# Reshaping a minibinder against an SDR family oxidoreductase

The surface this binder covers is a patchwork of loops and short stretches of helix, where arginines and lysines lie among glycines, prolines and aromatic rings. It belongs to an SDR family NAD(P)-dependent oxidoreductase from Sphingobacteriaceae.

Target sequence: MKNPEIHKIAVIGCGWLGFPLAVNLIKNGYYVKGSTTSKEKITRLSAHHIDPFLVQLNPNYEGDDAQLFLDVELLIINIPPGRSSVSVTNYQQKIENLIIEISKSPIKKLIFISSTSVYKEINDKVNEATLALDNSEAALRMLDAENTLKSIKNVDTSIIRMAGLIGPDRHPGRFFAGRENIPNGLSPVNLIHLDDCIGLIEYVIENNFWGETFNGAAPSHPKKTDFYDLASQKLYNKSAKFINEKGDFKIVDSSKIIAKGYEFKHPDLMEWLLQTPQN

The starting minibinder, 70 residues long: MRKFYLVKDEISGYFNVLASDSDDDDDIDVDDLDLSGFTYVRRMTIKEVLKLKDEDPGLLILDADSVFRR

Predicted structure:
């Protein structure tokens, strides 16, 4: 359901999540600007009615005119940290340089796609009020980005901490197929399907949940051994053999968004695996 | 000649190999890898791939085109 106060949305990072998100936002009646780092993808974005912009953060903002791209009410930031040592050390600078451009724009609302990896494994449920945050370099980098984006004056920044992403072209049978002696087989999974990633983001927009942090994780947490062995059998006809032990774990709790009325499309991950012959 | 790329799955942390039949000089698109849930590690020779497969029988060797269809 379109939010009548939002007309134009920019999505930076139109990849596995960002592209289908942009497509669904258009179906809901928004004008959507989408970024890509590749000229080859400009035509694909246009073909789906996404207004395409070449945007690169190296770490300075480069490509098409930032003030044309950011002439929107809402910016959705889906920028992964990258994988090279240079990309990893520059991530905070990329965020800071993007903020410089945001400060020159009419943007009043942000959604930042973060990760549940920020939570420490305390062998219990973790929620958005949990103080036990992880201190790995990756977690600290993500938390720094969250805090920097939340500090922007006159902009309401919402944070969505996504659990492990699954869905089309990221089927969970890929993760552990054919492996043996995999640790922590009795530990719970924390995953979210692409449909719920999109649905959660749309729900935040539709209901004006600005300035808040939400977990995005399916409310089911099957044991790794049960879930990944089944997934591996379905995708590759291979086993995933776990050690029957429960290491350090967490259970990511999405009760906050559920209490606000969000209904997961794939709440039962085992049921999803059993019913869906997805590629 | 086929190109091989060592990658790490973001969920499992295990290594996989992506194989590309492309004959061009272009390397794999790192942004497409990141968006597909892989971290790029390095290029590999076929000799290195075969050695790694012997050491790790669970190693997946995936077609890069299949990974990037979306």
């Amino acid at each position: 359901m379109k939010n009548p106060e939002i007309h134009k949305i920019a999505v930076i990072g139109c990849g596995w999540l960002g592209f289908p998100l942009a497509v669904n936002l258009i179906k809901n009646g928004y004008y959507v600007k989408g970024s890509t780092t590749s000229k080859e993808k400009i035509t694909r974005l246009s073909a789906h009615h996404i207004d395409p912009f070449l945007v690169q953060l190296n770490p300075n903002y480069e490509g098409d005119d930032a003030q044309l791209f950011l002439d929107v009410e809402l910016l959705i930031i889906n920028i992964p940290p990258g994988r090279s040592s240079v990309s990893v050390t520059n991530y905070q600078q990329k965020i800071e340089n993007l903020i410089i451009e945001i400060s020159k724009s009419p943007i009043k609302k942000l959604i930042f796609i973060s990760s549940t990896s920020v939570y420490k494994e305390i062998n219990d449920k973790v929620n958005e009020a949990t103080l036990a945050l992880d201190n790995s370099e990756a977690a600290l980098r993500m938390l720094d980005a969250e805090n920097t984006l939340k500090s922007i004056k006159n902009v309401d920044t919402s944070i969505i901490r996504m659990a492990g992403l699954i869905g089309p072209d990221r089927h969970p049978g890929r993760f552990f197929a054919g492996r043996e002696n995999i640790p922590n087989g009795l530990s719970p999974v924390n995953l979210i399907h692409l449909d719920d990633c999109i649905g959660l983001i749309e729900y935040v927009i539709e209901n004006n949940f600005w300035g808040e942090t939400f977990n995005g994780a399916a409310p089911s947490h099957p044991k790794k051994t049960d879930f990944y062995d089944l997934a591996s059998q379905k995708l590759y006809n291979k086993s995933a053999k776990f050690i029957n032990e429960k290491g350090d774990f967490k259970i990511v709790d999405s009760s906050k968004i559920i209490a606000k009325g969000y209904e997961f499309k794939h709440p039962d991950l085992m049921e999803w695996l059993l019913q869906t012959p997805q590629n | 000649m086929r190109k091989f790329y060592l990658v790490k799955d973001e969920i499992s942390g295990y290594f996989n190999v992506l194989a590309s039949d492309s004959d061009d000089d272009d390397d794999i698109d790192v942004d497409d890898l990141d968006l597909s849930g892989f971290t790029y590690v390095r290029r590999m020779t076929i000799k290195e791939v075969l050695k790694l497969k012997d050491e790790d029988p669970g190693l997946l060797i995936l077609d890069a085109d299949s990974v990037f269809r979306r």

The structures and the effect of each change are computer predictions, with nothing measured in a lab. Each mutant is built from, and compared with, the current lead, meaning the best design so far.

## Tyrosine 14 to alanine and leucine 62 to valine

Both replacements shorten side chains on the binder's strands. Tyr14, in the second strand, rests against target Phe176 and Arg179, while Leu62, in the fourth, lies against target Arg174.

The pair is predicted to destabilize the complex greatly and is dropped. No reliable bound arrangement emerges, so new contacts cannot be described. Lost packing is a likely cause, though either replacement could be responsible.

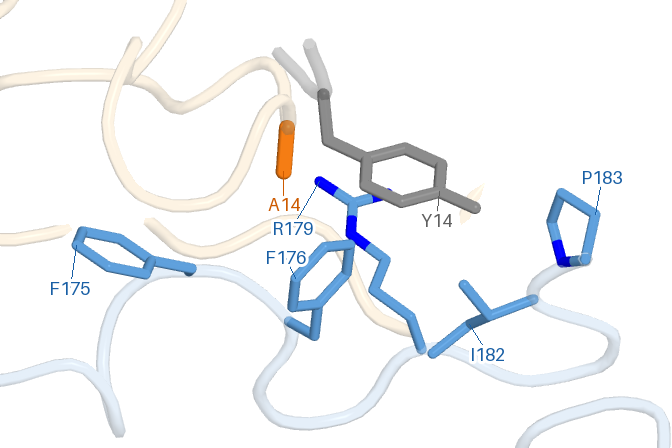
Tyrosine 14 to alanine, overlaid on the earlier pose, with the old side chain gray, the new one orange and target residues including Phe176 and Arg179 blue. Each close-up shows one of several predicted models, with close polar atoms joined by dashes; the discussion ignores those that don't recur across predictions.

## Glutamate 10 to asparagine

Binder Glu10 sits in a loop and has no consistent contact with the target.

Asparagine leaves predicted stability about the same and is not kept. It lies against target Arg83 and hydrogen bonds to it, but a surface hydrogen bond may gain little over the bonds to water it replaces.

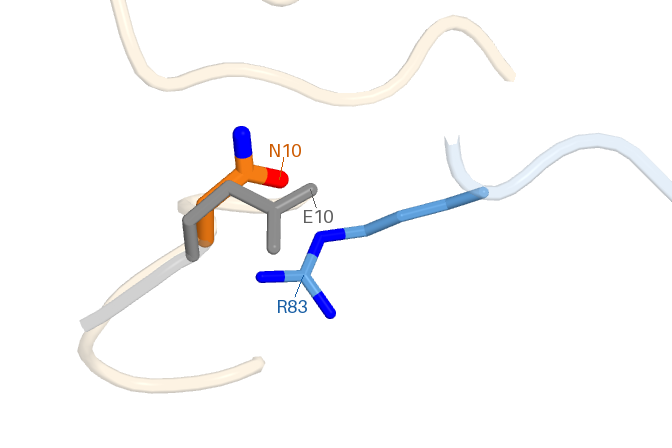
Glutamate 10 to asparagine, beside target Arg83.

## Phenylalanine 15 to glutamate and leucine 59 to phenylalanine

Binder Phe15, in the second strand, hydrogen bonds through its backbone to target Arg179. Leu59, in a binder loop, only grazes that arginine.

This mutant is predicted to destabilize the complex, so the starting design remains the current lead. Glu15 keeps the backbone bond and Phe59 still only brushes Arg179, leaving the result unexplained by the contacts.

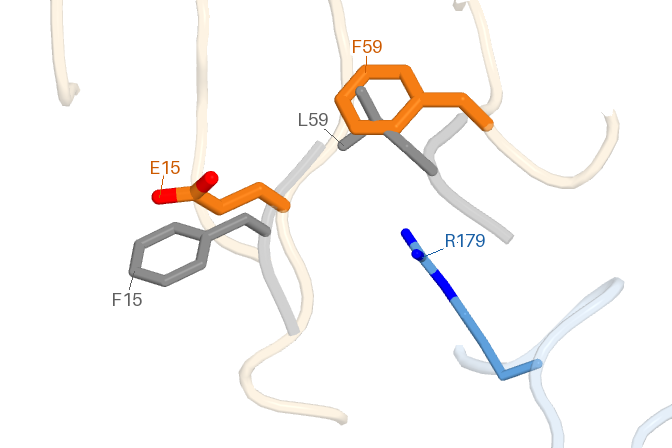
Phenylalanine 15 to glutamate and leucine 59 to phenylalanine, with target Arg179.

## Leucine 35 to alanine

In the binder's first helix, Leu35 nestles against target Gly15 and Pro80, and its backbone hydrogen bonds to target Arg170.

The replacement is predicted to be roughly neutral, and leucine stays. Alanine keeps the backbone bond but gives up the packing. Elsewhere, binder Asp29 gains a salt bridge to target Lys41, and binder Leu60 loses contact with target Arg174. These shifts may offset one another, or the leucine side chain may contribute little.

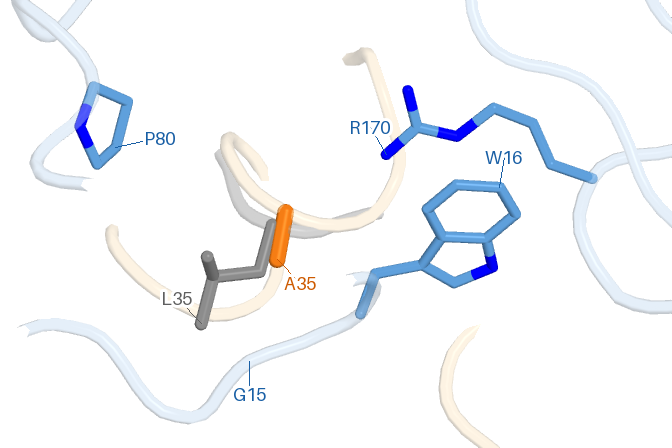
Leucine 35 to alanine, among target Gly15, Trp16, Pro80 and Arg170.

## Valine 30 to tyrosine

Val30, also in the binder's first helix, has no regular partner on the target.

Predicted stability hardly moves with tyrosine, and the current lead stands. The ring reaches target Val86, and binder Asp29 again pairs with target Lys41. These contacts may be too peripheral to matter.

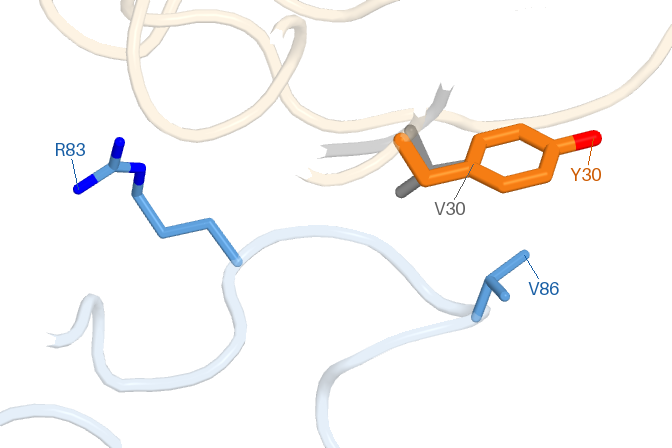
Valine 30 to tyrosine, near target Arg83 and Val86.

## Aspartate 34 to glutamine

From the same binder helix, Asp34 lightly touches the target loop carrying Pro80, Gly82 and Arg83.

Glutamine is predicted neither to stabilize nor to destabilize the complex appreciably, and is set aside. The longer, neutral side chain settles against Pro80 and Gly82, but that packing alone seems insufficient to help.

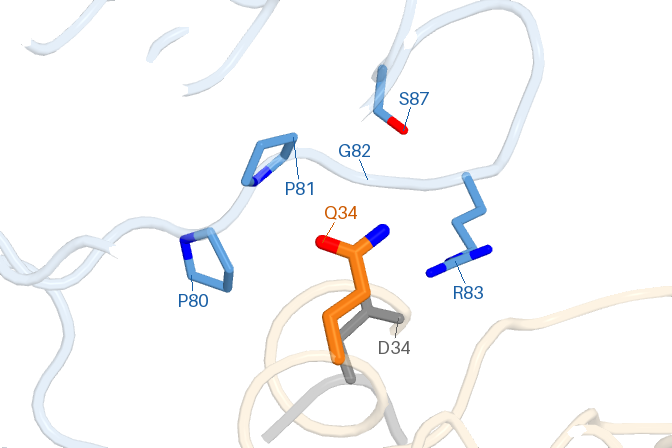
Aspartate 34 to glutamine, with target residues including Pro80, Gly82 and Arg83.

## Phenylalanine 38 to glutamine

Phe38, in the binder's third strand, lies against target Arg174.

Glutamine here is predicted to destabilize the complex severely and is discarded. The mutant cannot be placed on the target with confidence. An aromatic face suits arginine's flat, charged end, so losing the ring plausibly removes an anchor, although it might also disturb the binder's fold.

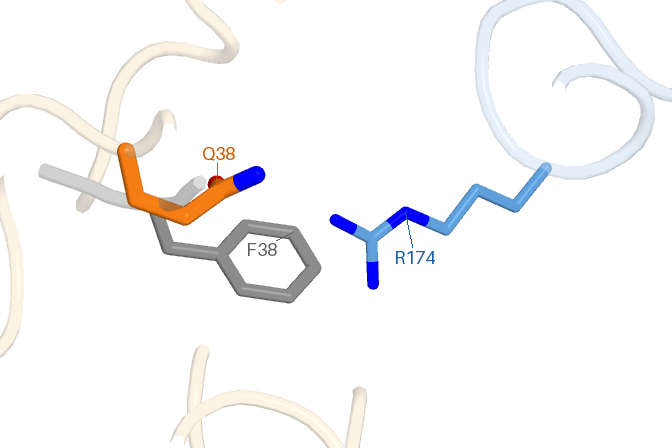
Phenylalanine 38 to glutamine, beside target Arg174.

## Phenylalanine 38 to lysine

Lysine now takes the place of the same binder ring that meets target Arg174.

The prediction is again a large destabilization, and phenylalanine is retained. No dependable binding position emerges. Lysine could repel the arginine, but neutral glutamine also fares badly, so the missing ring is the simpler explanation for both.

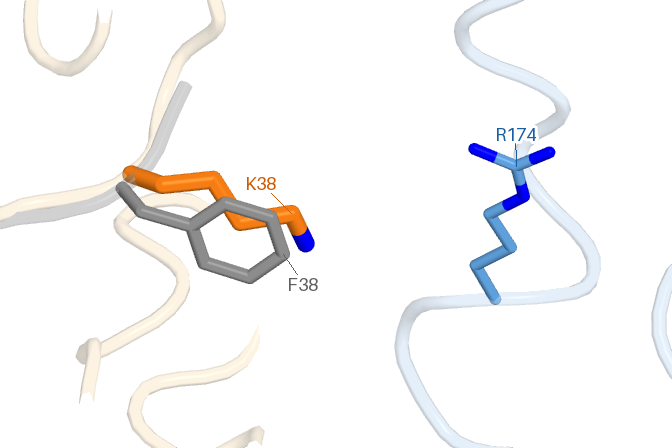
Phenylalanine 38 to lysine, beside target Arg174.

## Aspartate 9 to glutamate

Asp9, in the binder's first strand, forms a salt bridge with target Arg174 and touches target Phe175.

Glutamate is predicted to stabilize the complex, and this mutant becomes the current lead. Glu9 still meets Phe175 but no longer makes the salt bridge. The longer side chain may fit more comfortably, though the contacts do not account for the gain.

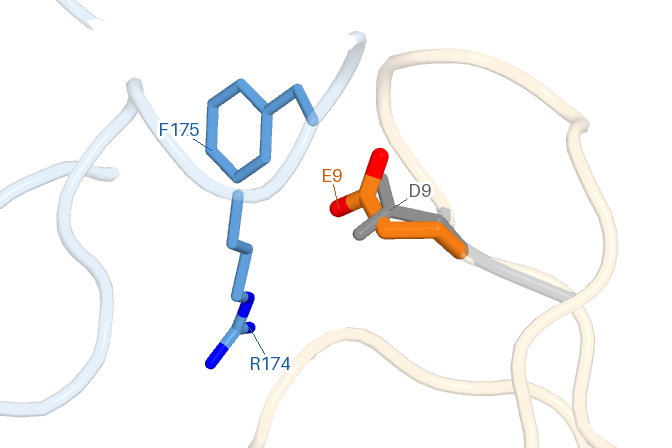
Aspartate 9 to glutamate, with target Arg174 and Phe175.

## Tyrosine 14 to phenylalanine and leucine 35 to lysine

In the current lead, binder Tyr14 rests on target Phe176 and Arg179. Binder Leu35 contacts target Pro80 and makes its backbone bond to target Arg170.

Together the replacements are predicted to destabilize the complex sharply, and neither is kept. Phe14 preserves the ring's contacts, whereas Lys35 lies against target Trp16, near the positive target Arg44. Binder Asp29, Asp34 and Leu60 also lose contacts with target Thr37, Pro80 and Arg174, respectively. Since alanine is tolerated at position 35, charge repulsion is a reasonable suspect, but loss of the tyrosine hydroxyl is not tested separately.

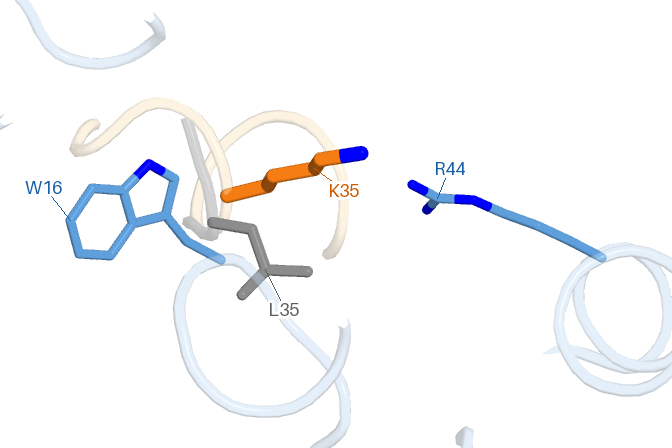
Leucine 35 to lysine, with the earlier binder overlaid on the new pose, near target Trp16 and Arg44.

## Asparagine 16 to aspartate and aspartate 56 to tryptophan

Asn16, in the binder's second strand, skims target Arg174 and Arg179. Asp56, in a binder loop, forms a salt bridge with Arg179.

This combination is predicted to destabilize the complex greatly, leaving the current lead in place. Asp16 takes over the salt bridge to Arg179, and Trp56 leans on the same arginine. The relocated charge may be a poor substitute, or the tryptophan too bulky, but the contacts reveal no clear cause.

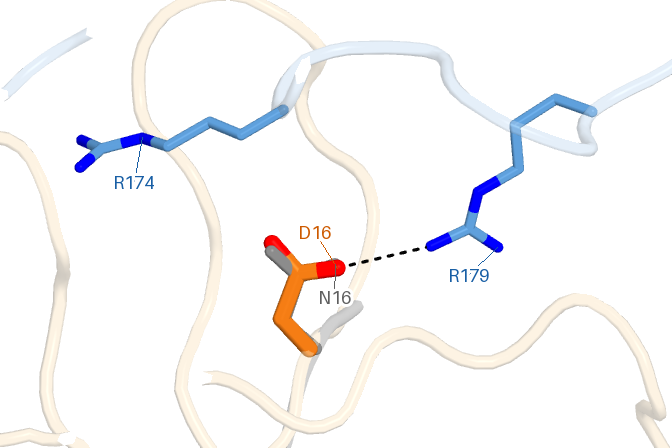
Asparagine 16 to aspartate, with target Arg174 and Arg179.

## Glycine 58 to alanine and arginine 69 to glycine

Both positions lie in binder loops. Gly58 makes only glancing contact with target Ala177, Gly178 and Arg179. Arg69 lies against target Trp16 and Pro20, forms a salt bridge with target Asp169 and bonds through its backbone to target Arg44.

The mutant is predicted to stabilize the complex, so both replacements join Glu9 in the current lead. Ala58 fits against Gly178 and Arg179, Gly69 scarcely reaches Asp169, and binder Phe15 loses its backbone bond to Arg179. The added methyl group may fill a small gap, and removing an arginine may suit this positively charged surface. Neither replacement can be credited alone.

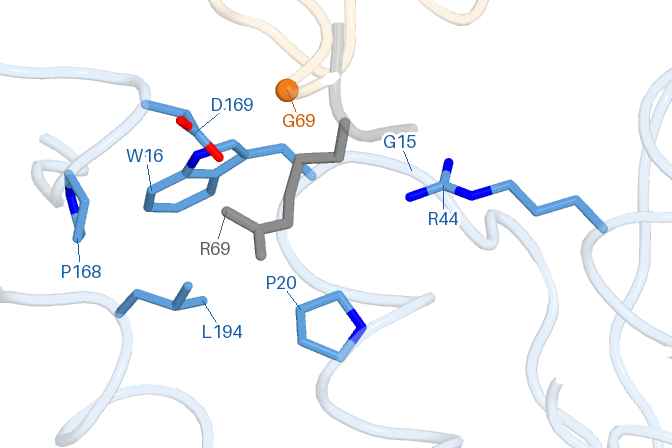
Arginine 69 to glycine, with target residues including Trp16, Pro20, Arg44 and Asp169.

## Aspartate 34 to glutamate

Binder Asp34 now contacts target Pro80 and holds target Arg83 through a salt bridge and a backbone hydrogen bond.

Lengthening it to glutamate is predicted to stabilize the complex, and the replacement is carried forward. Glu34 gives up the salt bridge but keeps the backbone bond and lies along target Pro80, Gly82 and Arg83. It also hydrogen bonds to target Ser87 and to the backbone of target Gly82, Arg83 and Ser84. The extra reach probably lets its carboxylate settle among the loop's backbone amides. Glutamine, of similar length, makes no difference in the starting design, which suggests that both charge and reach matter, although the backgrounds differ.

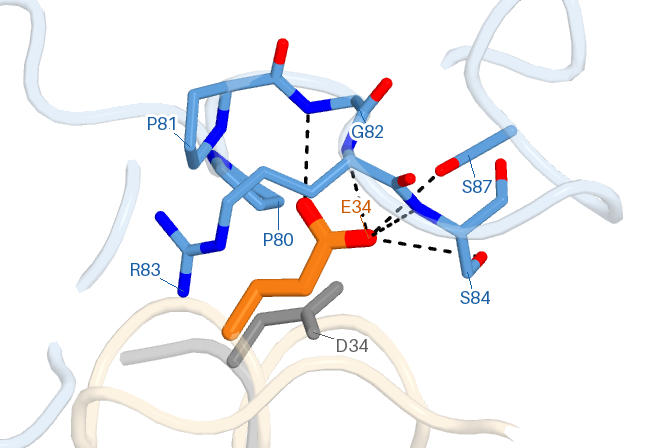
Aspartate 34 to glutamate, with target Pro80 through Ser84 and Ser87.

## Glutamate 10 to asparagine in the current lead

In this background, the binder's loop residue Glu10 lies against target Arg83 and forms a salt bridge with it.

Asparagine leaves predicted stability essentially unchanged, and glutamate stays. Asn10 touches Arg83 without the salt bridge, while binder Gly69 gains a backbone bond to target Arg44. The neutral result in both backgrounds suggests that the choice between these side chains matters little.

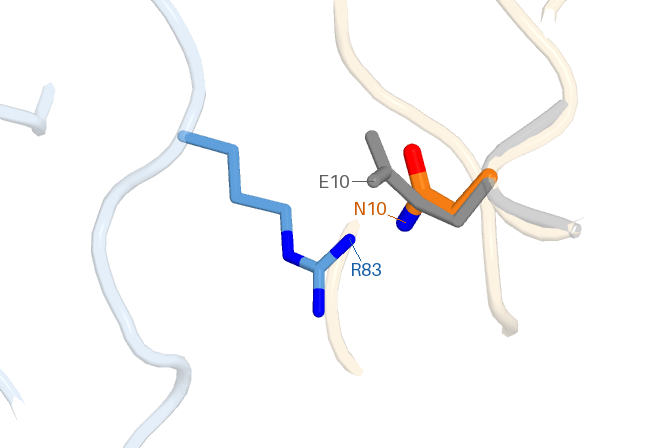
Glutamate 10 to asparagine, next to target Arg83.

## The final design and what the target wants

The best design combines aspartate 9 to glutamate, aspartate 34 to glutamate, glycine 58 to alanine and arginine 69 to glycine. Together they are predicted to stabilize the complex greatly relative to the start, and the interface is modelled with confidence.

Final sequence: MRKFYLVKEEISGYFNVLASDSDDDDDIDVDDLELSGFTYVRRMTIKEVLKLKDEDPALLILDADSVFGR

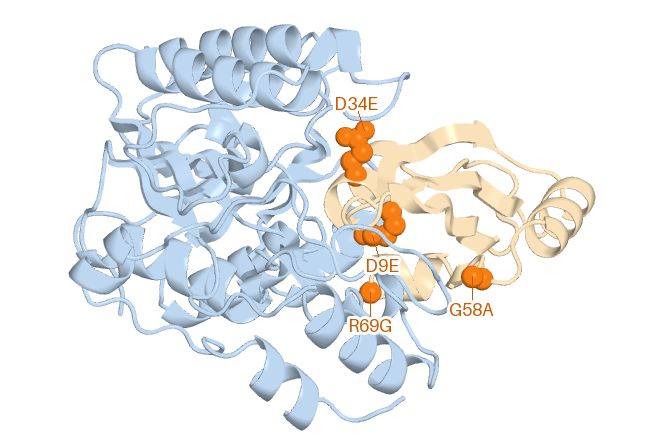
The whole final complex, with the target pale blue, the binder pale orange and the side chains that differ from the start as orange spheres.

The predictions favor a binder that covers the target's Arg174 to Arg179 stretch with aromatic and aliphatic side chains. The clearest preference is for the phenylalanine ring at binder position 38, against target Arg174. Binder Tyr14 and Leu62 appear to need their bulk, though they are only shortened together. Binder Ile11, Ser12 and Leu60 also line this patch but are untested.

Acidic side chains are favored where their reach suits the site: glutamate at binder position 34 for the target's Gly82 to Ser84 backbone, and glutamate at position 9 beside target Phe175. Binder Asp56 is best left paired with target Arg179, and alanine at 58 and glycine at 69 are favored as a pair. Binder positions 10 and 30 tolerate the replacements tried, as position 35 tolerates alanine.

The predictions argue against glutamine or lysine at binder position 38. With less certainty, because each comes from a paired change, they also discourage Lys35 with Phe14, Glu15 with Phe59, and Asp16 with Trp56 in the binder.